Editing a minibinder against a bacterial deaminase-reductase domain

Target, an alphaproteobacterial protein containing a bifunctional deaminase-reductase C-terminal domain: MIAALQVSLDGYTRGPEGEQDWVSSWADALGLIDDVDVFVIGAGMYPGYGMFWEAIHRDPKALAPFMERPPTPPEIAYAEQASRTPHVVMSRTLQEAPWPNARIVRDLKTLAAIKAEPGKNIYVAGGATLVRNLLNEGLIDELRLIVHPIALGGGQSLFGGLKKPLELTLAGSRATQEGRVVLTYRT

Starting binder, a 66-residue minibinder: HSEEEIREGMEEARRLAKKYGVPISEESLEKLFRLYAEVFKDDPMEDIVEKVMEFLQDMYFNYGKN

In silico complex, binder last:
């Protein structure tokens, strides 16, 4: 199970007031996942996520929803991939999924059983709250971090609430031209 | 939720969008908010506002930003 997040140098996903204006680009994250068999998404993210990506897939030449620009080539590729790939929507309370390629999963035990199935590449599409919760439950196998050249000094910690130290194995690193570093860690 | 509750929730979401620097149009915010209100029709309005704002911040700052 793979997750990718944008973080400050000092390990925060948002500033103390929820600030994310320091995040300058997410294009590096879209190139990280090649062969996804299942997407996992939080219920709070799912309706807007579906509206955004389904609209891009339906008409990639139109303006992207909520944006004042057309979708980029990486965004078009992600929309195509997402359109044909099953989604697990994590929710205890959601009654129906608005898009047809979704399955509602209500507890972490069911998600762990899906993860234990051999040969599946599982990507956590977000949001950050779900990724943090899955990290703290030991369900993330690979963490990809886009580290921004900023120290926030506080905010929402990526690793907040760990029961014990989490030891990681470095699997890759690369610097970008904009001063970001992409780190890949395995748990 | 009544139309008045939805309008009040959208007004709060717009206030928070300005606070966090999310440049969403009023038309797009209304479309998004009404989707969330329908999908989460049994949720308190404050929770619907929170879900919409979490999505907008992630979308503008993590997925769709140039």
């Amino acid at each position: 199970m793979i997750a990718a997040l944008q973080v400050s140098l000092d390990g925060y996903t948002r500033g103390p007031e929820g600030e994310q204006d320091w995040v300058s680009s997410w294009a590096d994250a879209l190139g990280l996942i090649d062969d996804v068999d299942v997407f996992v998404i939080g219920a709070g993210m799912y309706p807007g996520y579906g509206m955004f990506w389904e609209a891009i897939h339906r008409d990639p030449k139109a303006l992207a929803p909520f944006m004042e620009r057309p979708p980029t080539p990486p965004e078009i590729a992600y929309a195509e991939q997402a359109s044909r790939t099953p989604h697990v929507v994590m929710s205890r309370t959601l009654q129906e999924a608005p898009w047809p390629n979704a399955r509602i999963v209500r507890d972490l035990k069911t998600l762990a059983a899906i993860k234990a199935e051999p040969g599946k590449n599982i990507y956590v599409a977000g949001g950050a709250t779900l990724v943090r919760n899955l990290l703290n439950e030991g369900l993330i196998d690979e963490l990809r971090l886009i580290v921004h050249p900023i120290a926030l000094g506080g905010g929402q910690s990526l690793f907040g609430g760990l029961k014990k130290p989490l030891e990681l194995t470095l699997a890759g690193s690369r610097a970008t031209q904009e001063g970001r570093v992409v780190l890949t860690y395995r748990t | 939720h009544s139309e008045e509750e939805i309008r009040e929730g959208m007004e709060e979401a717009r206030r928070l969008a300005k606070k966090y620097g999310v440049p969403i149009s009023e038309e797009s915010l209304e479309k998004l908010f009404r989707l969330y209100a329908e999908v989460f029709k049994d949720d308190p309005m404050e929770d619907i506002v929170e879900k919409v704002m979490e999505f907008l911040q992630d979308m503008y700052f993590n997925y769709g930003k140039n």

The site centred on a target helix carrying G44, M45, P47, G48, Y49 and F52, flanked by a loop bearing F66 and a more polar stretch from R14 to W26. The binder met it mainly with its second and third helices. All structures and binding changes here were computed, and none was measured in the lab. Each mutant was compared with the working design, the best so far, and its edits were carried forward only if it improved on that design.

Once Y36I, K51R and F55L were made, the binder was predicted to grip far more loosely than the starting design. Binder Y36 had hydrogen-bonded to the backbone of target G44 and G48, K51 had rested on G44, and F55 had covered target M45, G48, Y49 and F66. Losing both rings and the hydroxyl may have been costly, but there was no reliable pose to inspect.

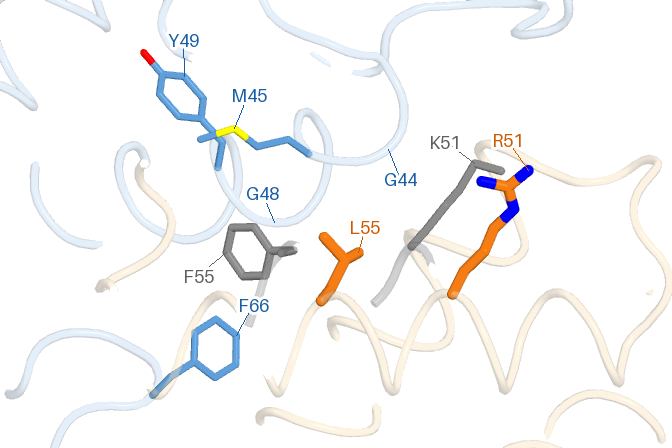
F55L and K51R near target G44, M45, G48, Y49 and F66, with old side chains gray, new ones orange and target residues blue. In every panel, a dashed line is a polar contact in that particular model; a bond that most other predictions lack is treated as absent in the text.

The Y36H, E54L, K65Q mutant was expected to bind less tightly. Histidine still lay against target P47 but lacked the tyrosine's backbone hydrogen bonds, and glutamine gave up the lysine's bond to the backbone of target V23. Either loss could have mattered, while binder position 54 only grazed target R14 before and after.

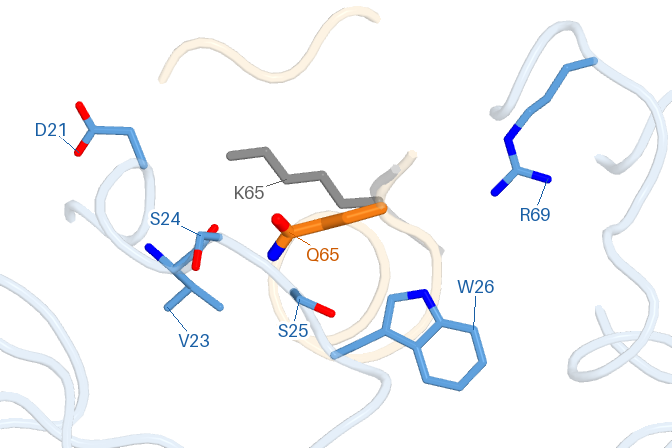
K65Q near target V23, S24, S25 and R69.

Scoring placed F55H below the working design in predicted binding. Histidine kept the contact with target G48 but let go of M45, Y49 and F66, so the smaller, more polar ring was probably a poor cover for this greasy patch.

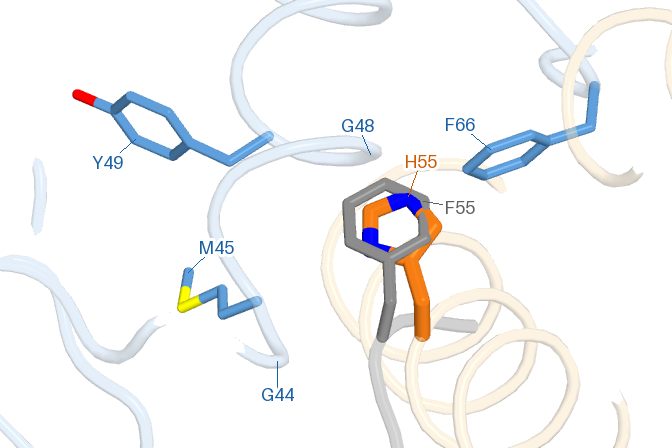
F55H near target M45, G48, Y49 and F66.

Scoring F55S, M59A and N66D together suggested roughly unchanged binding. Serine hardly reached the patch the phenylalanine had covered, and alanine kept target F52 while trading M67 for F66. The new aspartate hydrogen-bonded to the backbone of target W26, and binder K19 and Y20 picked up target E17. These polar gains may have offset the lost packing.

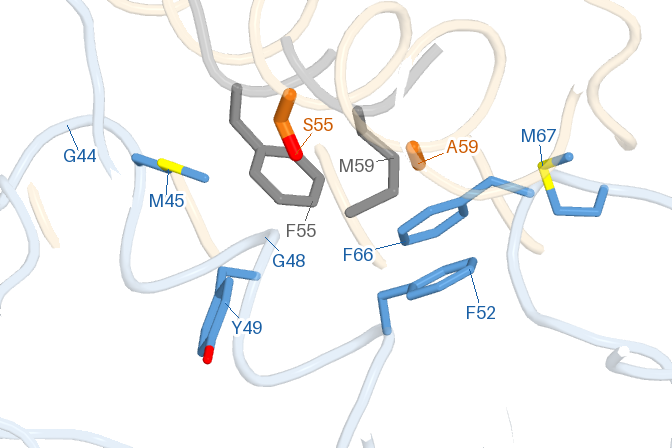
F55S and M59A near target G48, Y49, F52 and F66.

With D58Y, the complex was predicted to form more readily, and this became the working design. Tyrosine gave up the aspartate's salt bridge to target R14, but stayed on M45 and reached the backbone of target A125 with a hydrogen bond. Binder E54 took over the salt bridge, and K19 and Y20 engaged target E17, so the ring apparently came at little electrostatic cost.

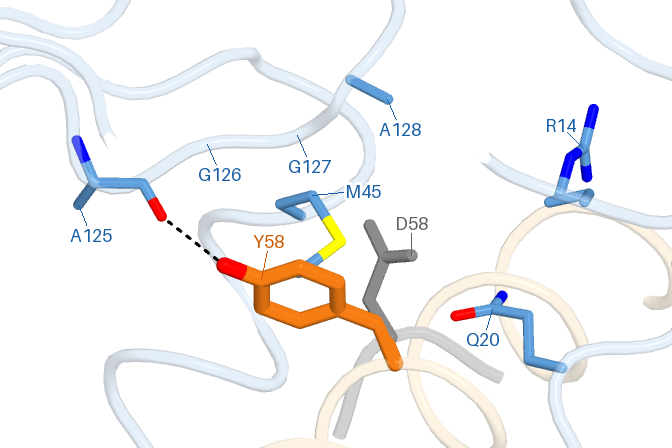
D58Y near target R14, M45 and A125.

Once P23K, Y58D and M59F were made, the modelled grip stayed about the same. Aspartate reclaimed target R14 from binder E54 and lost the bond to target A125, while the lysine only brushed target F66. The new phenylalanine added target M45 and Y49 to the methionine's F52 and W53, perhaps making up for the missing tyrosine.

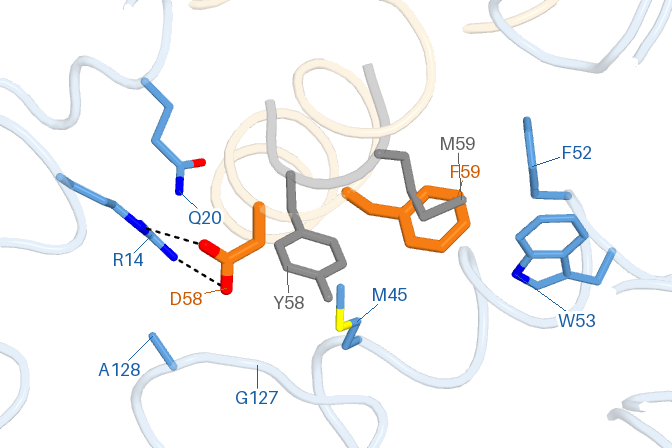
M59F and Y58D near target R14, M45, F52 and W53.

The Y20F, S25E, F55W mutant was expected to bind more tightly, and all three edits were kept. Tryptophan held on to target M45, G48 and Y49 and reached F52 in place of F66, which binder M59 now covered. A broad indole plausibly suits the flat surface over a glycine, though it cannot be credited alone. Binder position 20 also swapped a hydrogen bond to target E17 for packing on E19, and the new glutamate skimmed target F66.

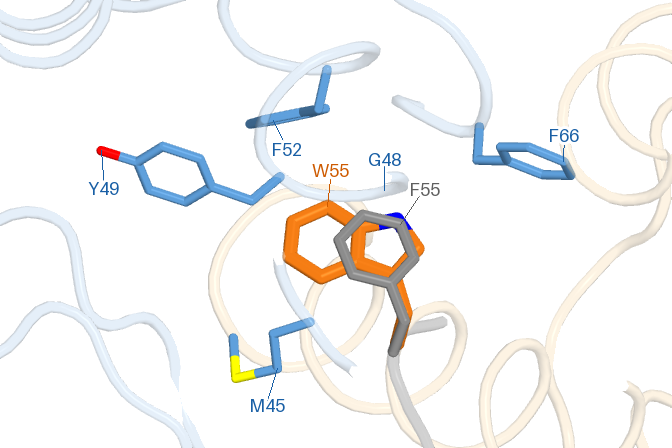
F55W near target M45, G48, Y49, F52 and F66.

Scoring put Y63K about level with the working design in predicted binding. Lysine lost the ring's contacts with target F52 and W53, but still leaned on W26, added M67 and kept the main-chain hydrogen bond to R69. Its long aliphatic stem seemed an adequate substitute.

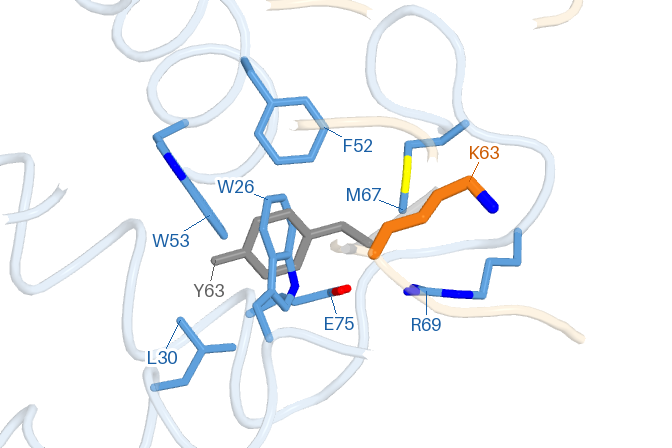
Y63K near target W26, F52, W53, M67 and R69.

Scoring E25S, W55F and Y58E suggested poorer binding. Serine left the target, and phenylalanine fell back from target F52 to F66. Glutamate still touched target M45, but binder E54 lost its links to target R14 and Q20. New hydrogen bonds elsewhere apparently did not make up for these losses and the reduced aromatic surface.

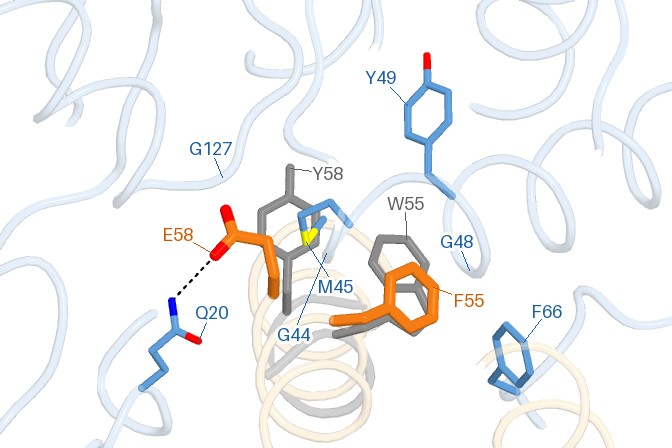
W55F and Y58E near target M45, G48, Y49 and F66.

With K31R, L56H and F61M, the complex was predicted to form less readily. Arginine, like the lysine, only grazed target M51. Histidine set a polar ring where leucine had met target F66, and methionine kept target Q20 and D21 but lost V23. Weaker nonpolar packing at either place was a possible cause.

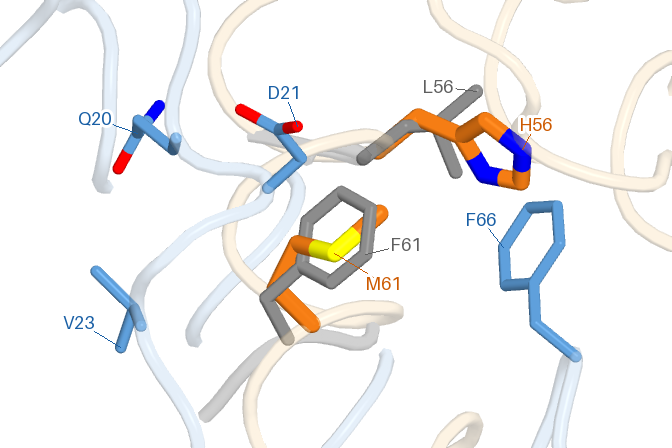
F61M and L56H near target Q20, D21, V23 and F66.

Once M59L was made, the binder was predicted to hold on about as tightly as before. Leucine kept target F52 and F66 and added M67, a swap between similarly sized hydrophobes in which the extra contact brought no evident benefit.

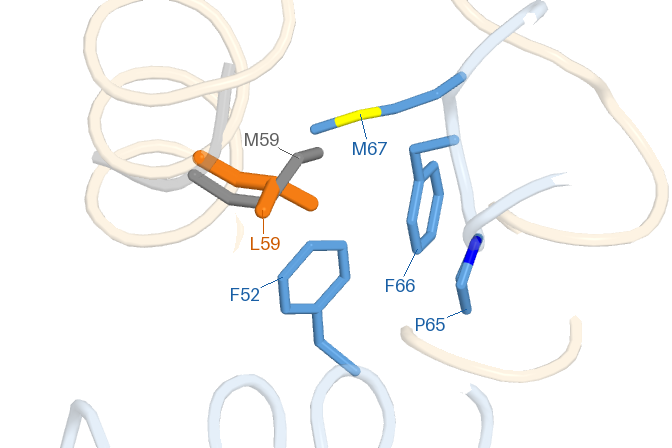
M59L near target F52, F66 and M67.

The L32V, Y58R, N66A mutant was expected to bind far less tightly, and it gave no trustworthy pose. Binder L32 had touched target M51, Y58 had lain on target M45, and the backbone of binder N66 had bonded to target R69. Arginine near target R14 could have been repulsive, or valine too short, but the causes could not be separated.

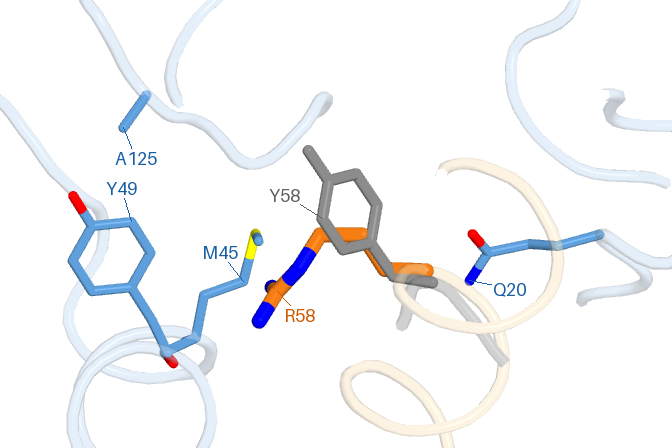
Y58R near target Q20, M45, Y49 and A125, with the mutant laid onto the earlier design's pose.

Scoring left F20M roughly level with the working design in predicted binding. Methionine made no lasting contact where the ring had touched target E19. Binder K19 also lost its salt bridge to target E17, while K65 gained a bond to the backbone of target D21. This edge of the interface looked forgiving.

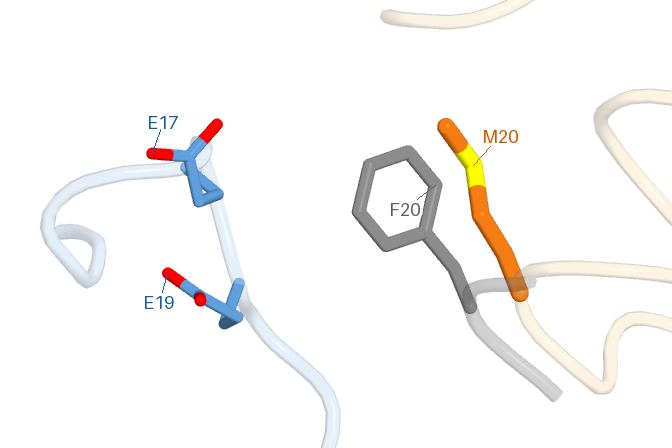
F20M near target E17 and E19.

Scoring M59V suggested better binding, and valine was carried forward. It touched target F52 and F66 just as methionine had, so the contacts did not explain the gain. A compact, less flexible side chain may simply have fitted better between those rings.

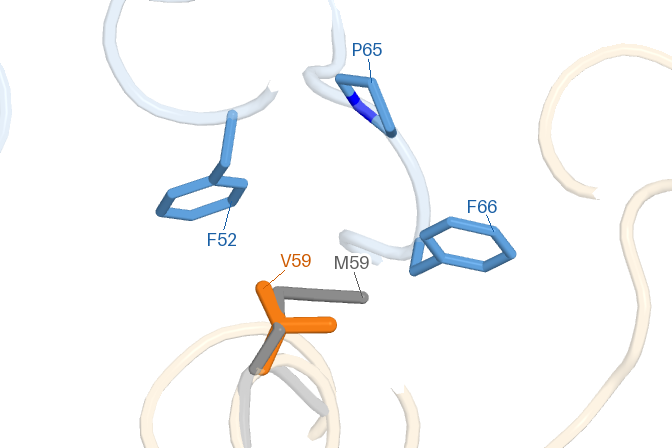
M59V near target F52, P65 and F66.

With K19D, E54K and Y60F, the complex was predicted to form far less readily. The charge reversals removed the salt bridges from binder K19 to target E17 and from binder E54 to target R14, probably leaving like charges near each other. Phenylalanine lacked the hydroxyl that had bonded to target E68 and lay on F66 instead, and the whole binder shifted.

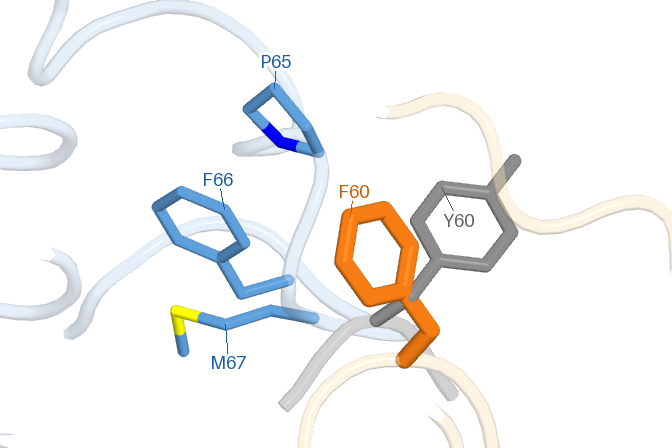
Y60F near target P65, F66 and M67, with the old binder laid onto the new pose.

Once H1P, I24V and S28T were made, the modelled grip tightened, and all three were kept. Valine settled against target F66, where isoleucine had made no steady contact, and threonine kept the serine's contacts with target P65 and F66 while bringing an extra methyl. Snugger packing around that loop was a plausible reason, since binder position 1 stayed clear of the target.

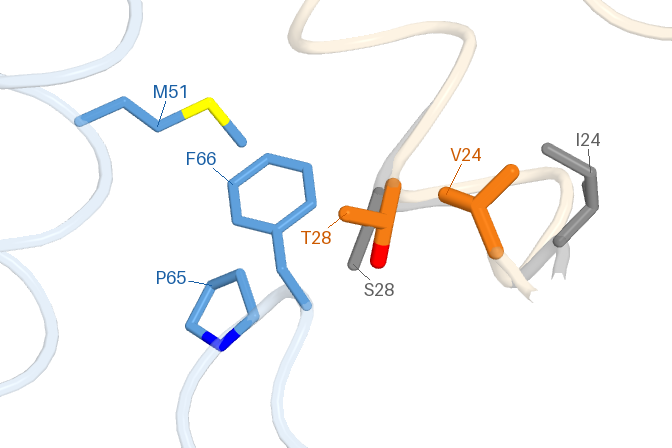
S28T and I24V near target M51, P65 and F66.

The V59I mutant was expected to bind less tightly. Isoleucine met the same target residues, F52 and F66. Size alone was an unlikely explanation, because leucine had matched methionine here and phenylalanine had been tolerated alongside other edits. The extra carbon may have sat awkwardly on a beta-branched side chain.

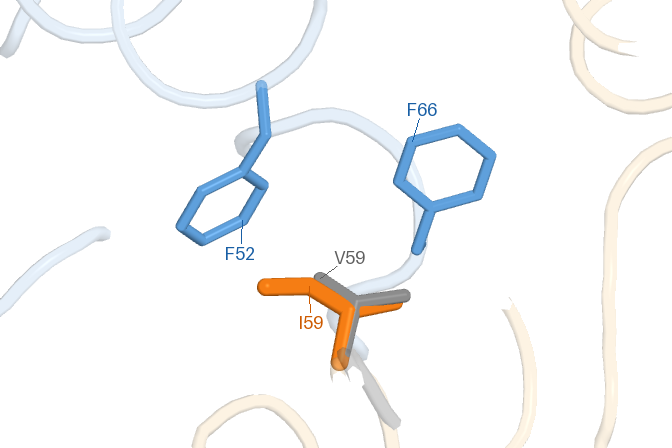
V59I near target F52 and F66.

Scoring placed Y58F, V59I and Y60L far below the working design in predicted binding. Phenylalanine still packed on target M45 but lost the hydrogen bond that binder Y58 by then made to target W26, and leucine abandoned target E68. Isoleucine kept the valine's partners, but the salt bridges to target R14 and E17 disappeared. The drop exceeded that of V59I alone, pointing to one or both tyrosine replacements.

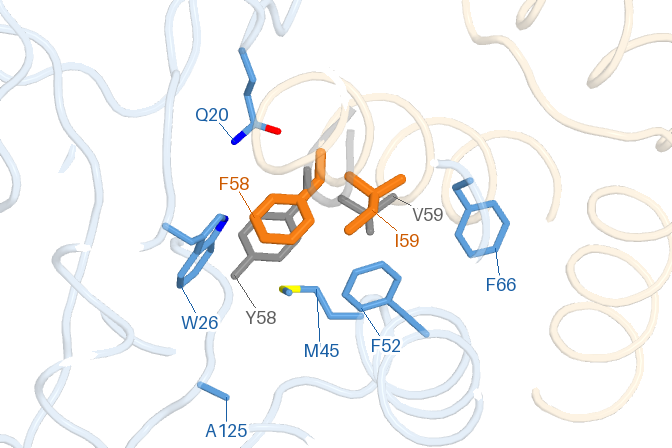
Y58F and V59I near target W26, M45, F52 and F66.

The best design carried H1P, Y20F, I24V, S25E, S28T, F55W, D58Y and M59V. It had a confidently modelled interface and was predicted to bind far better than the start.

Final binder: PSEEEIREGMEEARRLAKKFGVPVEEETLEKLFRLYAEVFKDDPMEDIVEKVMEWLQYVYFNYGKN

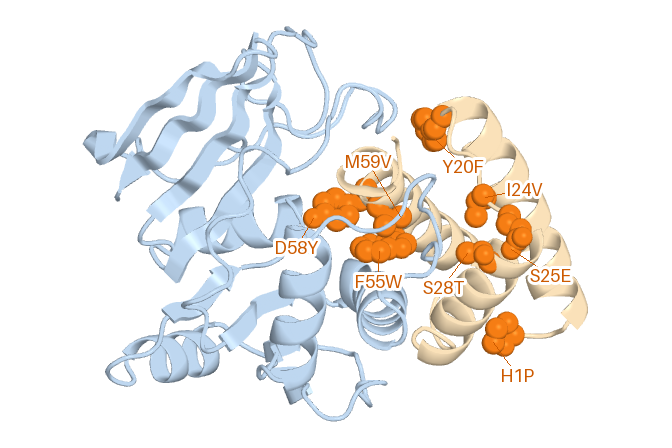
The final complex, with the target pale blue, the binder pale orange and side chains that differ from the start as orange spheres.

For this target, the predictions favored a hydrophobic centre with polar anchors around it. At the centre, that meant tryptophan at binder position 55 over target M45, G48, Y49 and F52, and valine at 59 against target F52 and F66. Binder V24, T28, L32 and L56 completed the nonpolar packing around target F66.

The favored anchors were binder Y36 on the backbone of target G44 and G48, Y58 on target M45 and W26, and Y60 on target E68, each offering a ring and a hydroxyl. Binder K19 and E54 supplied charges opposite to target E17 and R14. Apart from Y58, these anchors were changed only in combination, so their individual worth was less certain.

Binder positions 20 and 63 tolerated the substitutions tried. The predictions argued against histidine at 55 and isoleucine at 59, and against combinations that reversed the paired charges or removed the tyrosine at 36 or 60.